An antibody Fv against limonene-1,2-epoxide hydrolase

The binder covers a surface of helices and adjoining acidic loop on limonene-1,2-epoxide hydrolase from Mycobacteriaceae, reaching across to another loop nearby. All structures and outcomes here come from a prediction model and may not reflect real binding.

Target: MTSSELDTTANARTVETFLYALQDEDYDTVDAQLADNVLYQNYGYTTMRGRQRIMKLFRRGQGRMGFEVKLHRVAAEGNAVFTERTDALIFGPLRLQFWVVGVFEVHAGRITLWRDYFDAFDFFVKAPLRGLAGIFVPSLRPSL

Starting design: VH: EVQLQESGAELMKPGASVKISCKATGYDLFNHHMEWIKQRPGHSLEWIGEINNYSGKFYYNEKVKGKVTFTADASSNTAYMQLSSLTSEDSAVYYCARGKRHIEYWGQGTTLTVSS VL: DIELTQSPATLSVTPGDSVSLSCRASQSVNSYLHWYQQKSHESPRLLIKYVYFLMSGIPSRFSGSGSGTDFTLSINSVETEDFGVYFCQQGLGIPLTFGGGTKLDIK

Modelled complex:
Amino acid sequence: MTSSELDTTANARTVETFLYALQDEDYDTVDAQLADNVLYQNYGYTTMRGRQRIMKLFRRGQGRMGFEVKLHRVAAEGNAVFTERTDALIFGPLRLQFWVVGVFEVHAGRITLWRDYFDAFDFFVKAPLRGLAGIFVPSLRPSL
Amino acid sequence: EVQLQESGAELMKPGASVKISCKATGYDLFNHHMEWIKQRPGHSLEWIGEINNYSGKFYYNEKVKGKVTFTADASSNTAYMQLSSLTSEDSAVYYCARGKRHIEYWGQGTTLTVSS
Amino acid sequence: DIELTQSPATLSVTPGDSVSLSCRASQSVNSYLHWYQQKSHESPRLLIKYVYFLMSGIPSRFSGSGSGTDFTLSINSVETEDFGVYFCQQGLGIPLTFGGGTKLDIK
């Protein structure tokens, strides 16, 4: 296994650790995976730069907003790591679950880019409707 | 330094109730999730439940449904697990631990012996 | 419930040997597999989380590998302080479950 292939495998592991640690509210581990100048994007909607700003956002949400993730596929090429996921944002009884593809860049063992792509109709219409249905009919609650 | 100090060993009779304490130092108990773990002699570790001491949300193992109650006291930074209707099957070492889905900090364990 | 099967149950070795401990899950747990060490009369200690992530203060001779259902804890050149019982634990499903343990014993 070449040095380049070992780096690619390690990059995928960095992203997996980041996502699972975030789900588990292990913010010290999350912080350790981010570069100082990391760029966090929800493509077409929001952009935030800086590890301290992003970590402040995550820690502020502790106890108020949950995050869960199911990784379907992870593939790495060079510094890029591609993820196919189903994410859930949890606000008390409301569970907003949606399919998402993310592109990460990892440099020197730290995430420098996290860019998520998701369908607007699914995120802004279908996911909220499924989430609301799950509040009133528990058997309809989305799950991962 | 994060530390979890549990109450001392307990010798109890069948049918009684016991309350195991877990005092947290080095952090605010109400900002973290807590796990409770049981270990009987000759058996593996068994998960009892998880509680977010801030929100009071919790999950129990179905095996202990109706037997276990979690509480906490902010002024003493101490969590409690109460076991009711004790039987010999409840004889074990009980751990409190800080973590969510993985368990990073463990108390020293409380040995509970239930005998007639 | 997700069952975890550890093998072997006991492993007797001489210090300096390299060993591998197996953990097999009844269904995929992705990378939600953690390893603990428990020495006699002590609480368990987290060694590795998320299959690969070595905890601070744990010697680099410990490493984890695997994915899905098959996982391995490796100890390169066992030292006398490493003897004890090792447990795997899955964090994907509720209830959280542990393997039966592997006792690492001196030969």
């Amino acid at each position: 296994m070449t040095s380049s292939e070992l780096d690619t495998t390690a990059n995928a592991r960095t992203v997996e650790t980041f996502l699972y640690a975030l789900q588990d509210e292990d913010y010290d581990t999350v912080d350790a995976q981010l570069a100082d100048n990391v760029l966090y994007q929800n493509y077409g909607y929001t952009t935030m730069r800086g590890r301290q700003r992003i970590m402040k956002l995550f820690r502020r949400g502790q106890g108020r907003m949950g995050f869960e993730v199911k990784l379907h596929r992870v593939a790495a090429e060079g510094n890029a790591v591609f993820t196919e996921r189903t994410d859930a944002l949890i606000f008390g009884p409301l569970r907003l679950q949606f399919w998402v593809v993310g592109v990460f860049e990892v440099h020197a063992g730290r995430i420098t880019l996290w860019r998520d792509y998701f369908d607007a109709f699914d995120f802004f219409v279908k996911a909220p409707l499924r989430g609301l249905a799950g509040i009133f009919v528990p058997s309809l609650r989305p799950s991962l | 330094e994060v530390q979890l100090q549990e109450s001392g060993a307990e010798l109890m009779k069948p049918g009684a109730s016991v309350k195991i304490s877990c005092k947290a130092t080095g952090y605010d108990l109400f900002n973290h999730h807590m796990e409770w773990i049981k270990q009987r002699p000759g058996h593996s570790l068994e998960w009892i439940g998880e509680i977010n001491n801030y929100s009071g949300k919790f999950y129990y193992n179905e095996k202990v449904k109706g037997k276990v109650t979690f509480t906490a006291d902010a002024s003493s930074n101490t969590a409690y697990m109460q076991l009711s209707s004790l039987t010999s099957e409840d004889s074990a070492v009980y751990y409190c631990a800080r973590g969510k889905r993985h368990i990073e900090y463990w108390g020293q364990g409380t040995t509970l012996t239930v005998s007639s | 419930d997700i069952e975890l099967t550890q093998s072997p149950a006991t492993l007797s070795v001489t210090p300096g040997d390299s060993v591998s401990l197996s953990c097999r899950a009844s269904q995929s747990v992705n990378s939600y597999l953690h390893w603990y060490q428990q020495k006699s009369h002590e609480s368990p200690r987290l060694l590795i989380k998320y299959v690969y992530f070595l905890m601070s203060g744990i010697p680099s001779r410990f490493s984890g590998s695997g994915s899905g259902t098959d996982f391995t804890l490796s100890i390169n050149s066992v030292e006398t302080e490493d003897f004890g019982v090792y447990f795997c634990q899955q964090g994907l499903g509720i209830p959280l479950t542990f393997g039966g343990g592997t006792k690492l014993d001196i030969k």

Numbering is sequential along each chain. Binder residues are marked VH or VL, and unmarked residues are the target's. Each variant is made from the working design, the best so far, and compared with it.

VH H33 grazes E25, while VL S31, in CDR-L1, hydrogen-bonds to E16 and lies against Y20. How does VH H33Y/VL S31I alter recognition?

Prediction: Recognition improves, and this becomes the working design. VL I31 packs against E16, T17 and Y20, VL N30 gains contact with Y20, and VH Y33 still only grazes E25. Fuller coverage of the helix may help, but neither mutation can be credited alone.

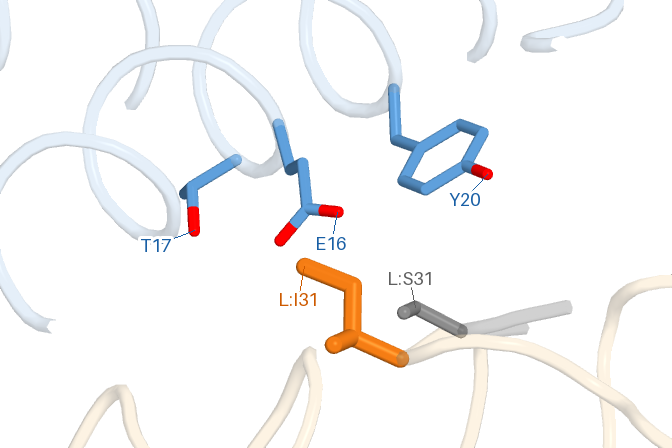
VL S31I beside E16, T17 and Y20, with the old side chain gray, the new one orange and target residues blue. These views use one predicted model apiece and draw its polar contacts as dashes; the text follows the consensus of the predictions, so the two can differ.

In CDR-L2, VL Y50 rests on T17, Y20 and A21 and hydrogen-bonds to D24 and the Y20 backbone. VL F53 rests on T29. Would VL Y50K/F53A bind any differently?

Prediction: Yes, far more weakly. The model finds no reliable placement for the binder. Removing both rings probably takes away the broad surface that seats this loop.

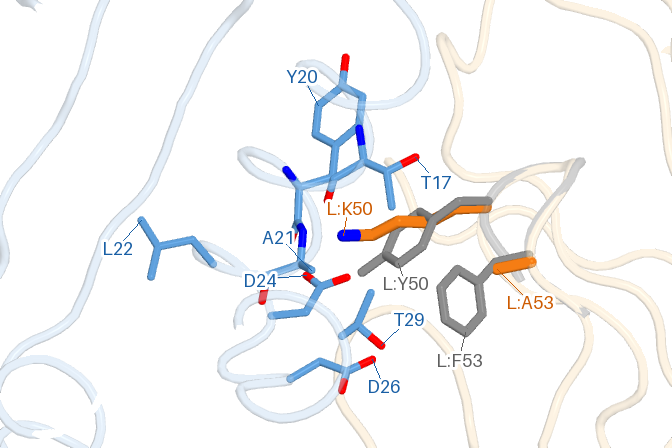
VL Y50K/F53A overlaid on the working design's pose, with T17, Y20, A21, D24 and T29.

VL I31 lies against E16, T17 and Y20. Is it true that VL I31T would impair recognition?

Prediction: Not true; recognition stays steady, and isoleucine is retained. Threonine hydrogen-bonds to E16, apparently making up for the lost packing.

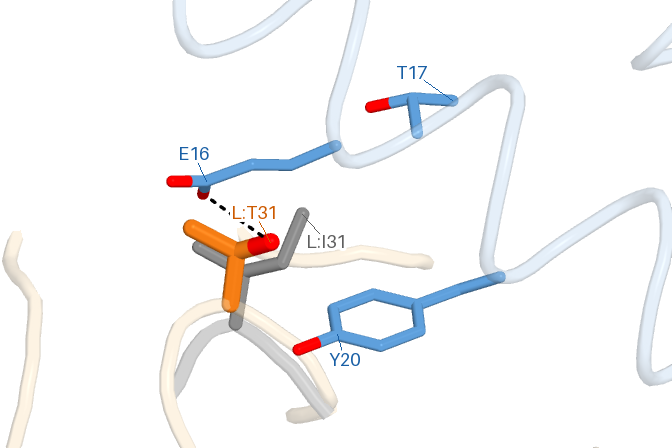
VL I31T with E16, T17 and Y20.

VH S55, in CDR-H2, has no consistent contact with the target. Does the VH S55F variant bind less well?

Prediction: No, it binds better and is carried forward. The ring settles against R64 and G92, and hydrogen bonds form from VH N31 to R64 and from VH N52 to the G63 backbone. Phenylalanine likely reaches loop surface that serine is too short to cover.

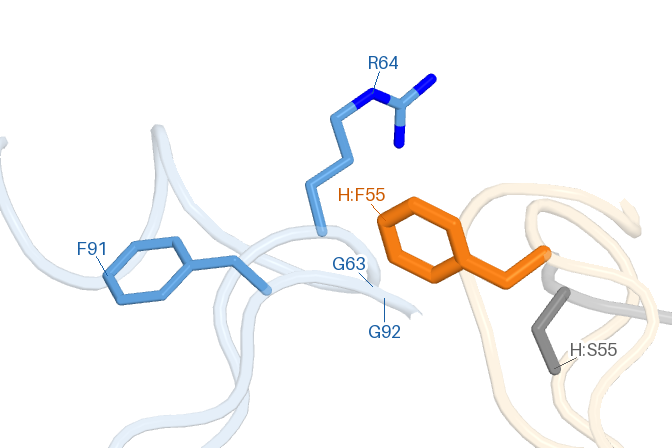
VH S55F with G63, R64, F91 and G92.

VH N52 hydrogen-bonds to the G63 backbone, while VL Y50 bonds to D24 and covers T17, Y20, A21 and T29. Is the binder worse after VH N52Y/VL Y50N?

Prediction: Yes, it binds far worse, and in a different pose. VL N50 has no lasting contact, and VH Y52 merely brushes T17. Losing the VL ring is a plausible cause, though added bulk beside G63 could also matter.

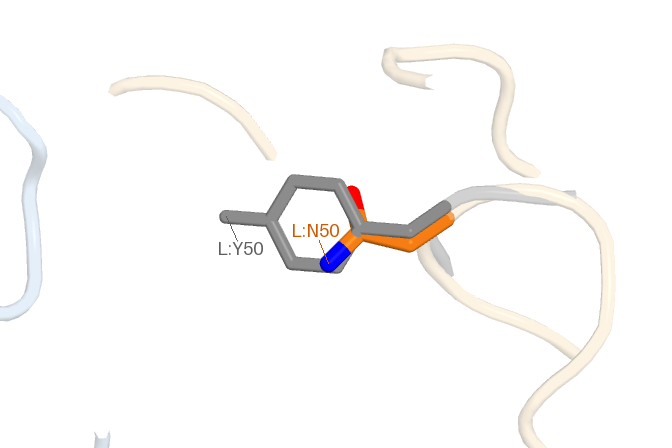
VL Y50N with the old binder overlaid on the new pose, no target residue being near enough to draw.

VL Y32 packs against Y20 and D24 and hydrogen-bonds to Q23 and D24. VL K49, in the framework, forms a salt bridge with D26 and a hydrogen bond to T29. Should VL Y32M/K49E be kept, cut or treated as indifferent?

Prediction: Cut; binding worsens. VL M32 retains only the Y20 contact. VL E49 still bonds to T29 but puts a negative charge beside D26. Repulsion is a likely cost, although the mutations are not separated.

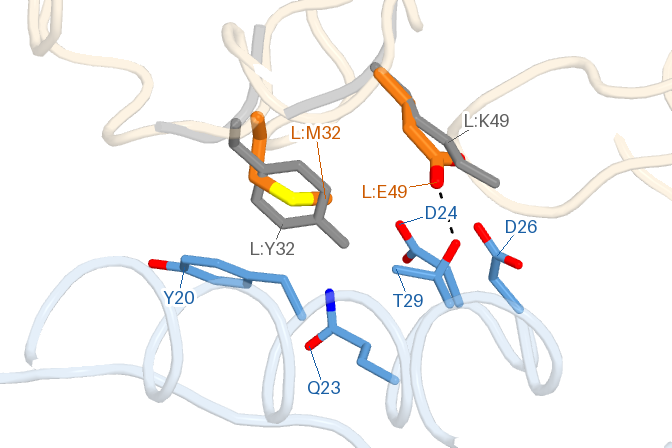
VL Y32M/K49E with Y20, Q23, D24, D26 and T29.

VH R101, in CDR-H3, lies against D24, and VL F53 against T29. How does VH R101D/VL F53Y alter recognition?

Prediction: Recognition worsens greatly, and the pose changes. VH D101 only skims R13 and T17, while VL Y53 meets D28 and hydrogen-bonds to D31. Aspartate probably suits the acidic D24 region poorly, but the added hydroxyl may share the blame.

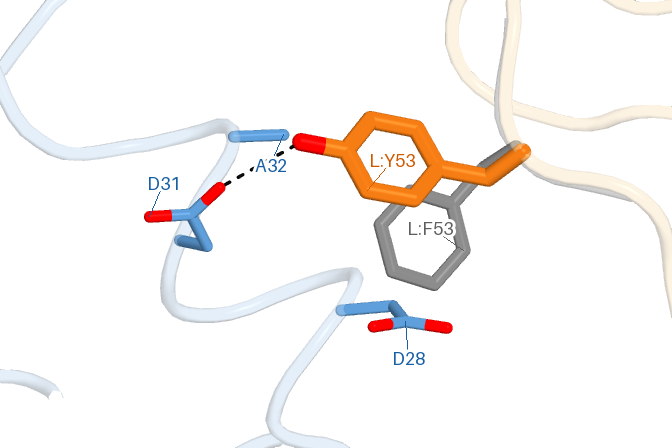
VL F53Y with D28, D31 and A32, the old binder overlaid on the new pose.

VH N31, in CDR-H1, hydrogen-bonds to R64. Would VH N31D bind any differently?

Prediction: No, essentially no differently, so asparagine stays. The contact becomes a salt bridge, whose gain may be offset by the cost of stripping water from the charges.

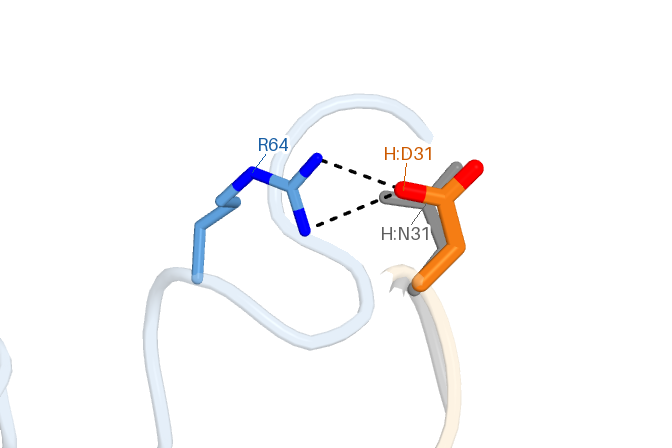
VH N31D with R64.

VH Y59, in CDR-H2, only brushes E68. Is it true that VH Y59L would impair recognition?

Prediction: Not true; recognition holds, and the working design stands. Leucine makes no lasting contact, suggesting that this position is peripheral.

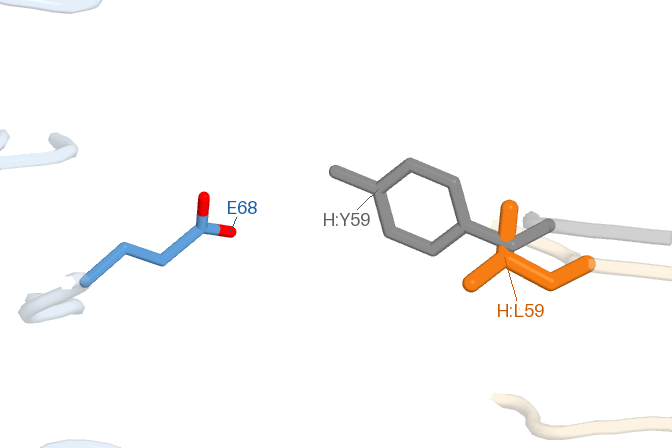
VH Y59L with E68.

VH F30 grazes R64, and VH F55 rests on R64 and G92. Does the VH F30P/F55G variant bind less well?

Prediction: Yes, less well. Neither new residue keeps hold of the target, and the hydrogen bonds from VH N31 and VH N52 disappear. Glycine likely undoes the gain from VH F55, while proline may also disturb CDR-H1.

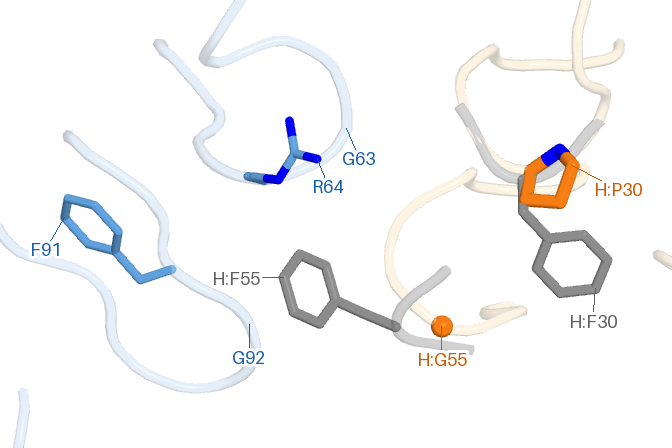
VH F30P/F55G with G63, R64, F91 and G92.

VL I31 covers E16, T17 and Y20, and VL Y50 spans T17, Y20, A21 and T29 while bonding to D24. Is the binder worse after VL I31P/Y50M?

Prediction: Yes, it binds far worse. Both new residues pack only against Y20, and VH H102 loses its hydrogen bond to D26. Flexible methionine seems a poor substitute for a flat ring with a hydroxyl, though proline may contribute.

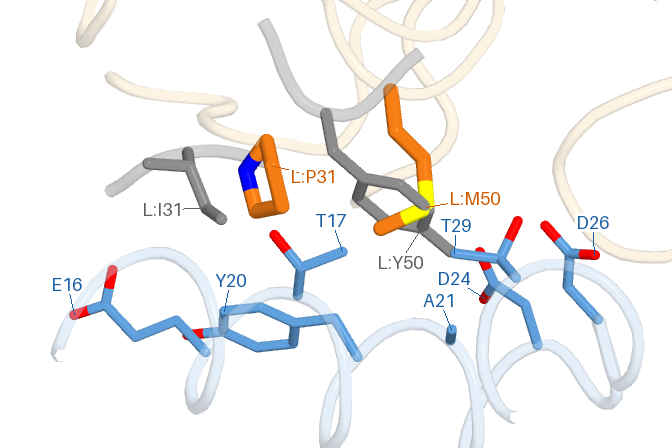
VL I31P/Y50M with E16, T17, Y20, A21, D24 and T29.

VL Y32 rests on Y20 and D24, with hydrogen bonds to Q23 and D24. Should VL Y32L be kept, cut or treated as indifferent?

Prediction: Keep; binding improves, giving a new working design. Leucine touches only Y20, and VH K100 shifts its packing from Q23 to E25. The contacts do not explain the gain, but the tyrosine's hydrogen bonds appear dispensable. That casts more suspicion on VL K49E in the earlier pair.

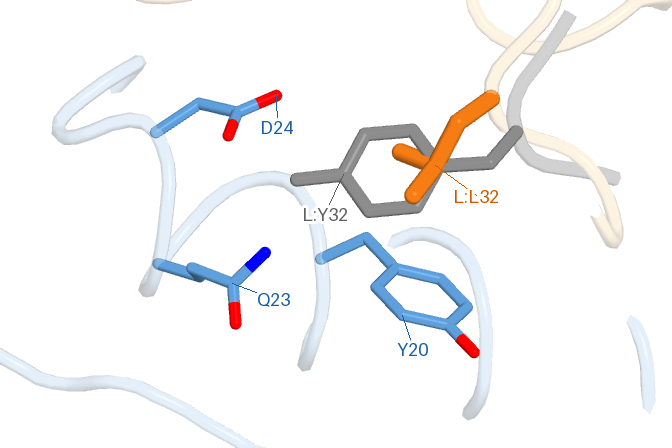
VL Y32L with Y20, Q23 and D24.

VL Y52, in CDR-L2, lies along R13 and hydrogen-bonds to it. How does VL Y52W alter recognition?

Prediction: Recognition is unchanged, and tyrosine stays. Tryptophan keeps the packing without the hydrogen bond, so that bond probably adds little.

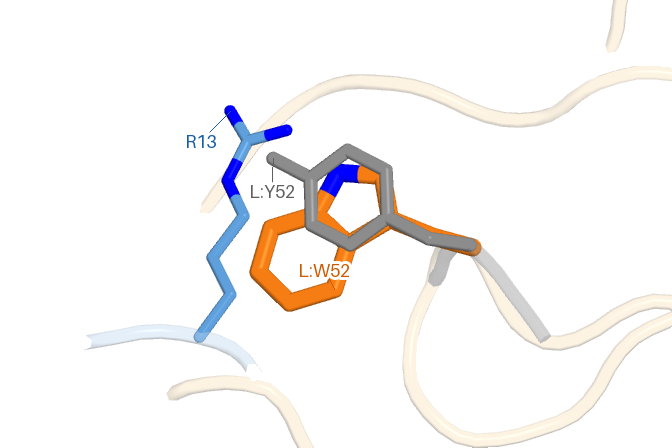
VL Y52W with R13.

VL L32 rests on Y20, and VL Y52 packs against and bonds to R13. Would VL L32R/Y52S bind any differently?

Prediction: No, about the same, so neither mutation is adopted. VL R32 keeps the Y20 contact and adds a salt bridge to D24, while VL S52 scarcely reaches R13. A gain may cancel a loss, or both may matter little.

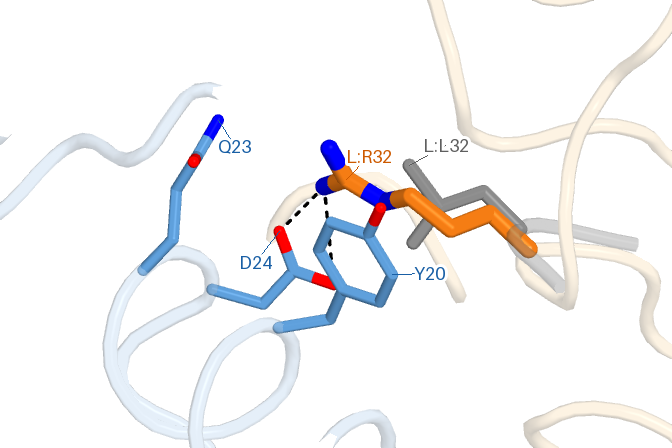
VL L32R with Y20, Q23 and D24.

VH H102, in CDR-H3, lies against D24 and D26 and hydrogen-bonds to D26. VL Y52 engages R13. Is it true that VH H102F/VL Y52A would impair recognition?

Prediction: Not true; recognition stays level, and the working design stands. VH F102 keeps the packing without the bond, and VL A52 lets go of R13. New backbone hydrogen bonds from CDR-H1 to Q62 and R64 may compensate, though R13 again looks optional.

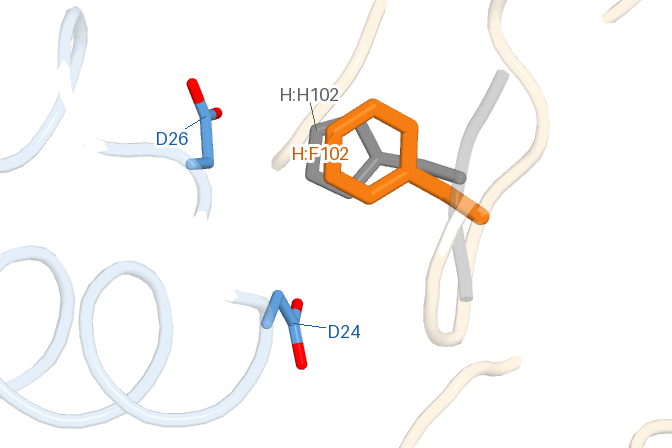
VH H102F with D24 and D26.

VH N31 bonds to R64, while VL K49 pairs with D26 and bonds to T29. Does the VH N31P/VL K49G variant bind less well?

Prediction: No, just as well, and it is not adopted. VH P31 rests on Q62 and forms a backbone hydrogen bond with G63. VL G49 loses contact, but VL Y50 switches its hydrogen bond from D24 to D26, perhaps covering for the lysine.

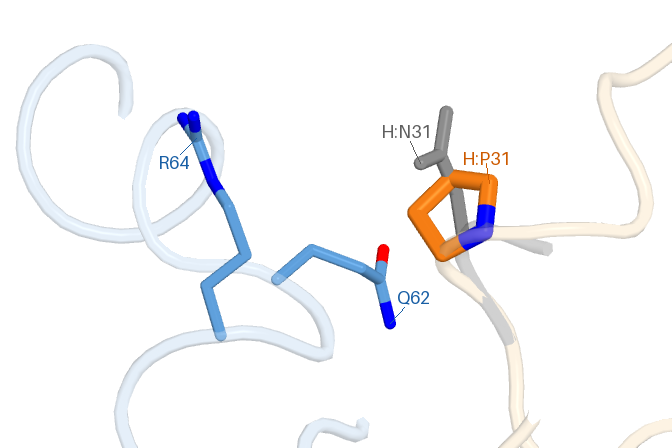
VH N31P with Q62 and R64.

The best design overall carries VH H33Y/S55F and VL S31I/Y32L, and is predicted to bind far better than the starting design.

Final design: VH: EVQLQESGAELMKPGASVKISCKATGYDLFNHYMEWIKQRPGHSLEWIGEINNYFGKFYYNEKVKGKVTFTADASSNTAYMQLSSLTSEDSAVYYCARGKRHIEYWGQGTTLTVSS VL: DIELTQSPATLSVTPGDSVSLSCRASQSVNILLHWYQQKSHESPRLLIKYVYFLMSGIPSRFSGSGSGTDFTLSINSVETEDFGVYFCQQGLGIPLTFGGGTKLDIK

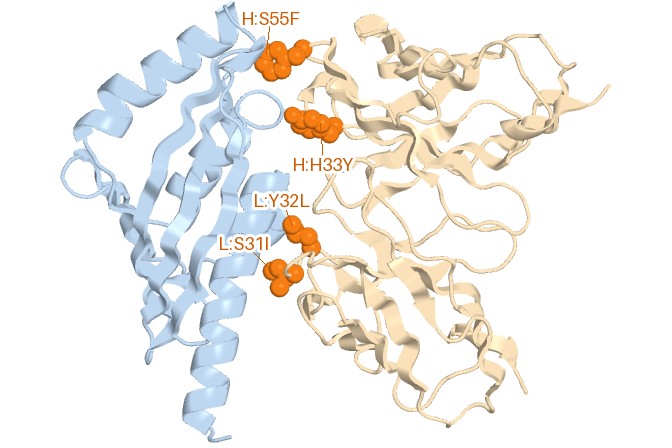
The final complex, with the target pale blue, the binder pale orange and side chains that differ from the start as orange spheres.

The predictions favor a binder that covers the helix around T17, Y20 and A21. Tyrosine at VL 50 appears central: every variant replacing it fares far worse, although each carries a second mutation. Leucine is favored over tyrosine at VL 32, isoleucine or threonine serves at VL 31, and VL F53 is best left against T29. On the other side of the interface, the predictions favor a large ring such as phenylalanine at VH 55, against R64 and G92.

The acidic stretch from D24 to D26 appears to want positive or neutral partners, as VH K100, VH R101, VH H102 and VL K49 provide. Avoid introducing acids at VH 101 or VL 49, or stripping the rings from VL 50 or VH 55. VH 31, VH 59 and VL 52 look tolerant, and variants that add a salt bridge bring no predicted gain.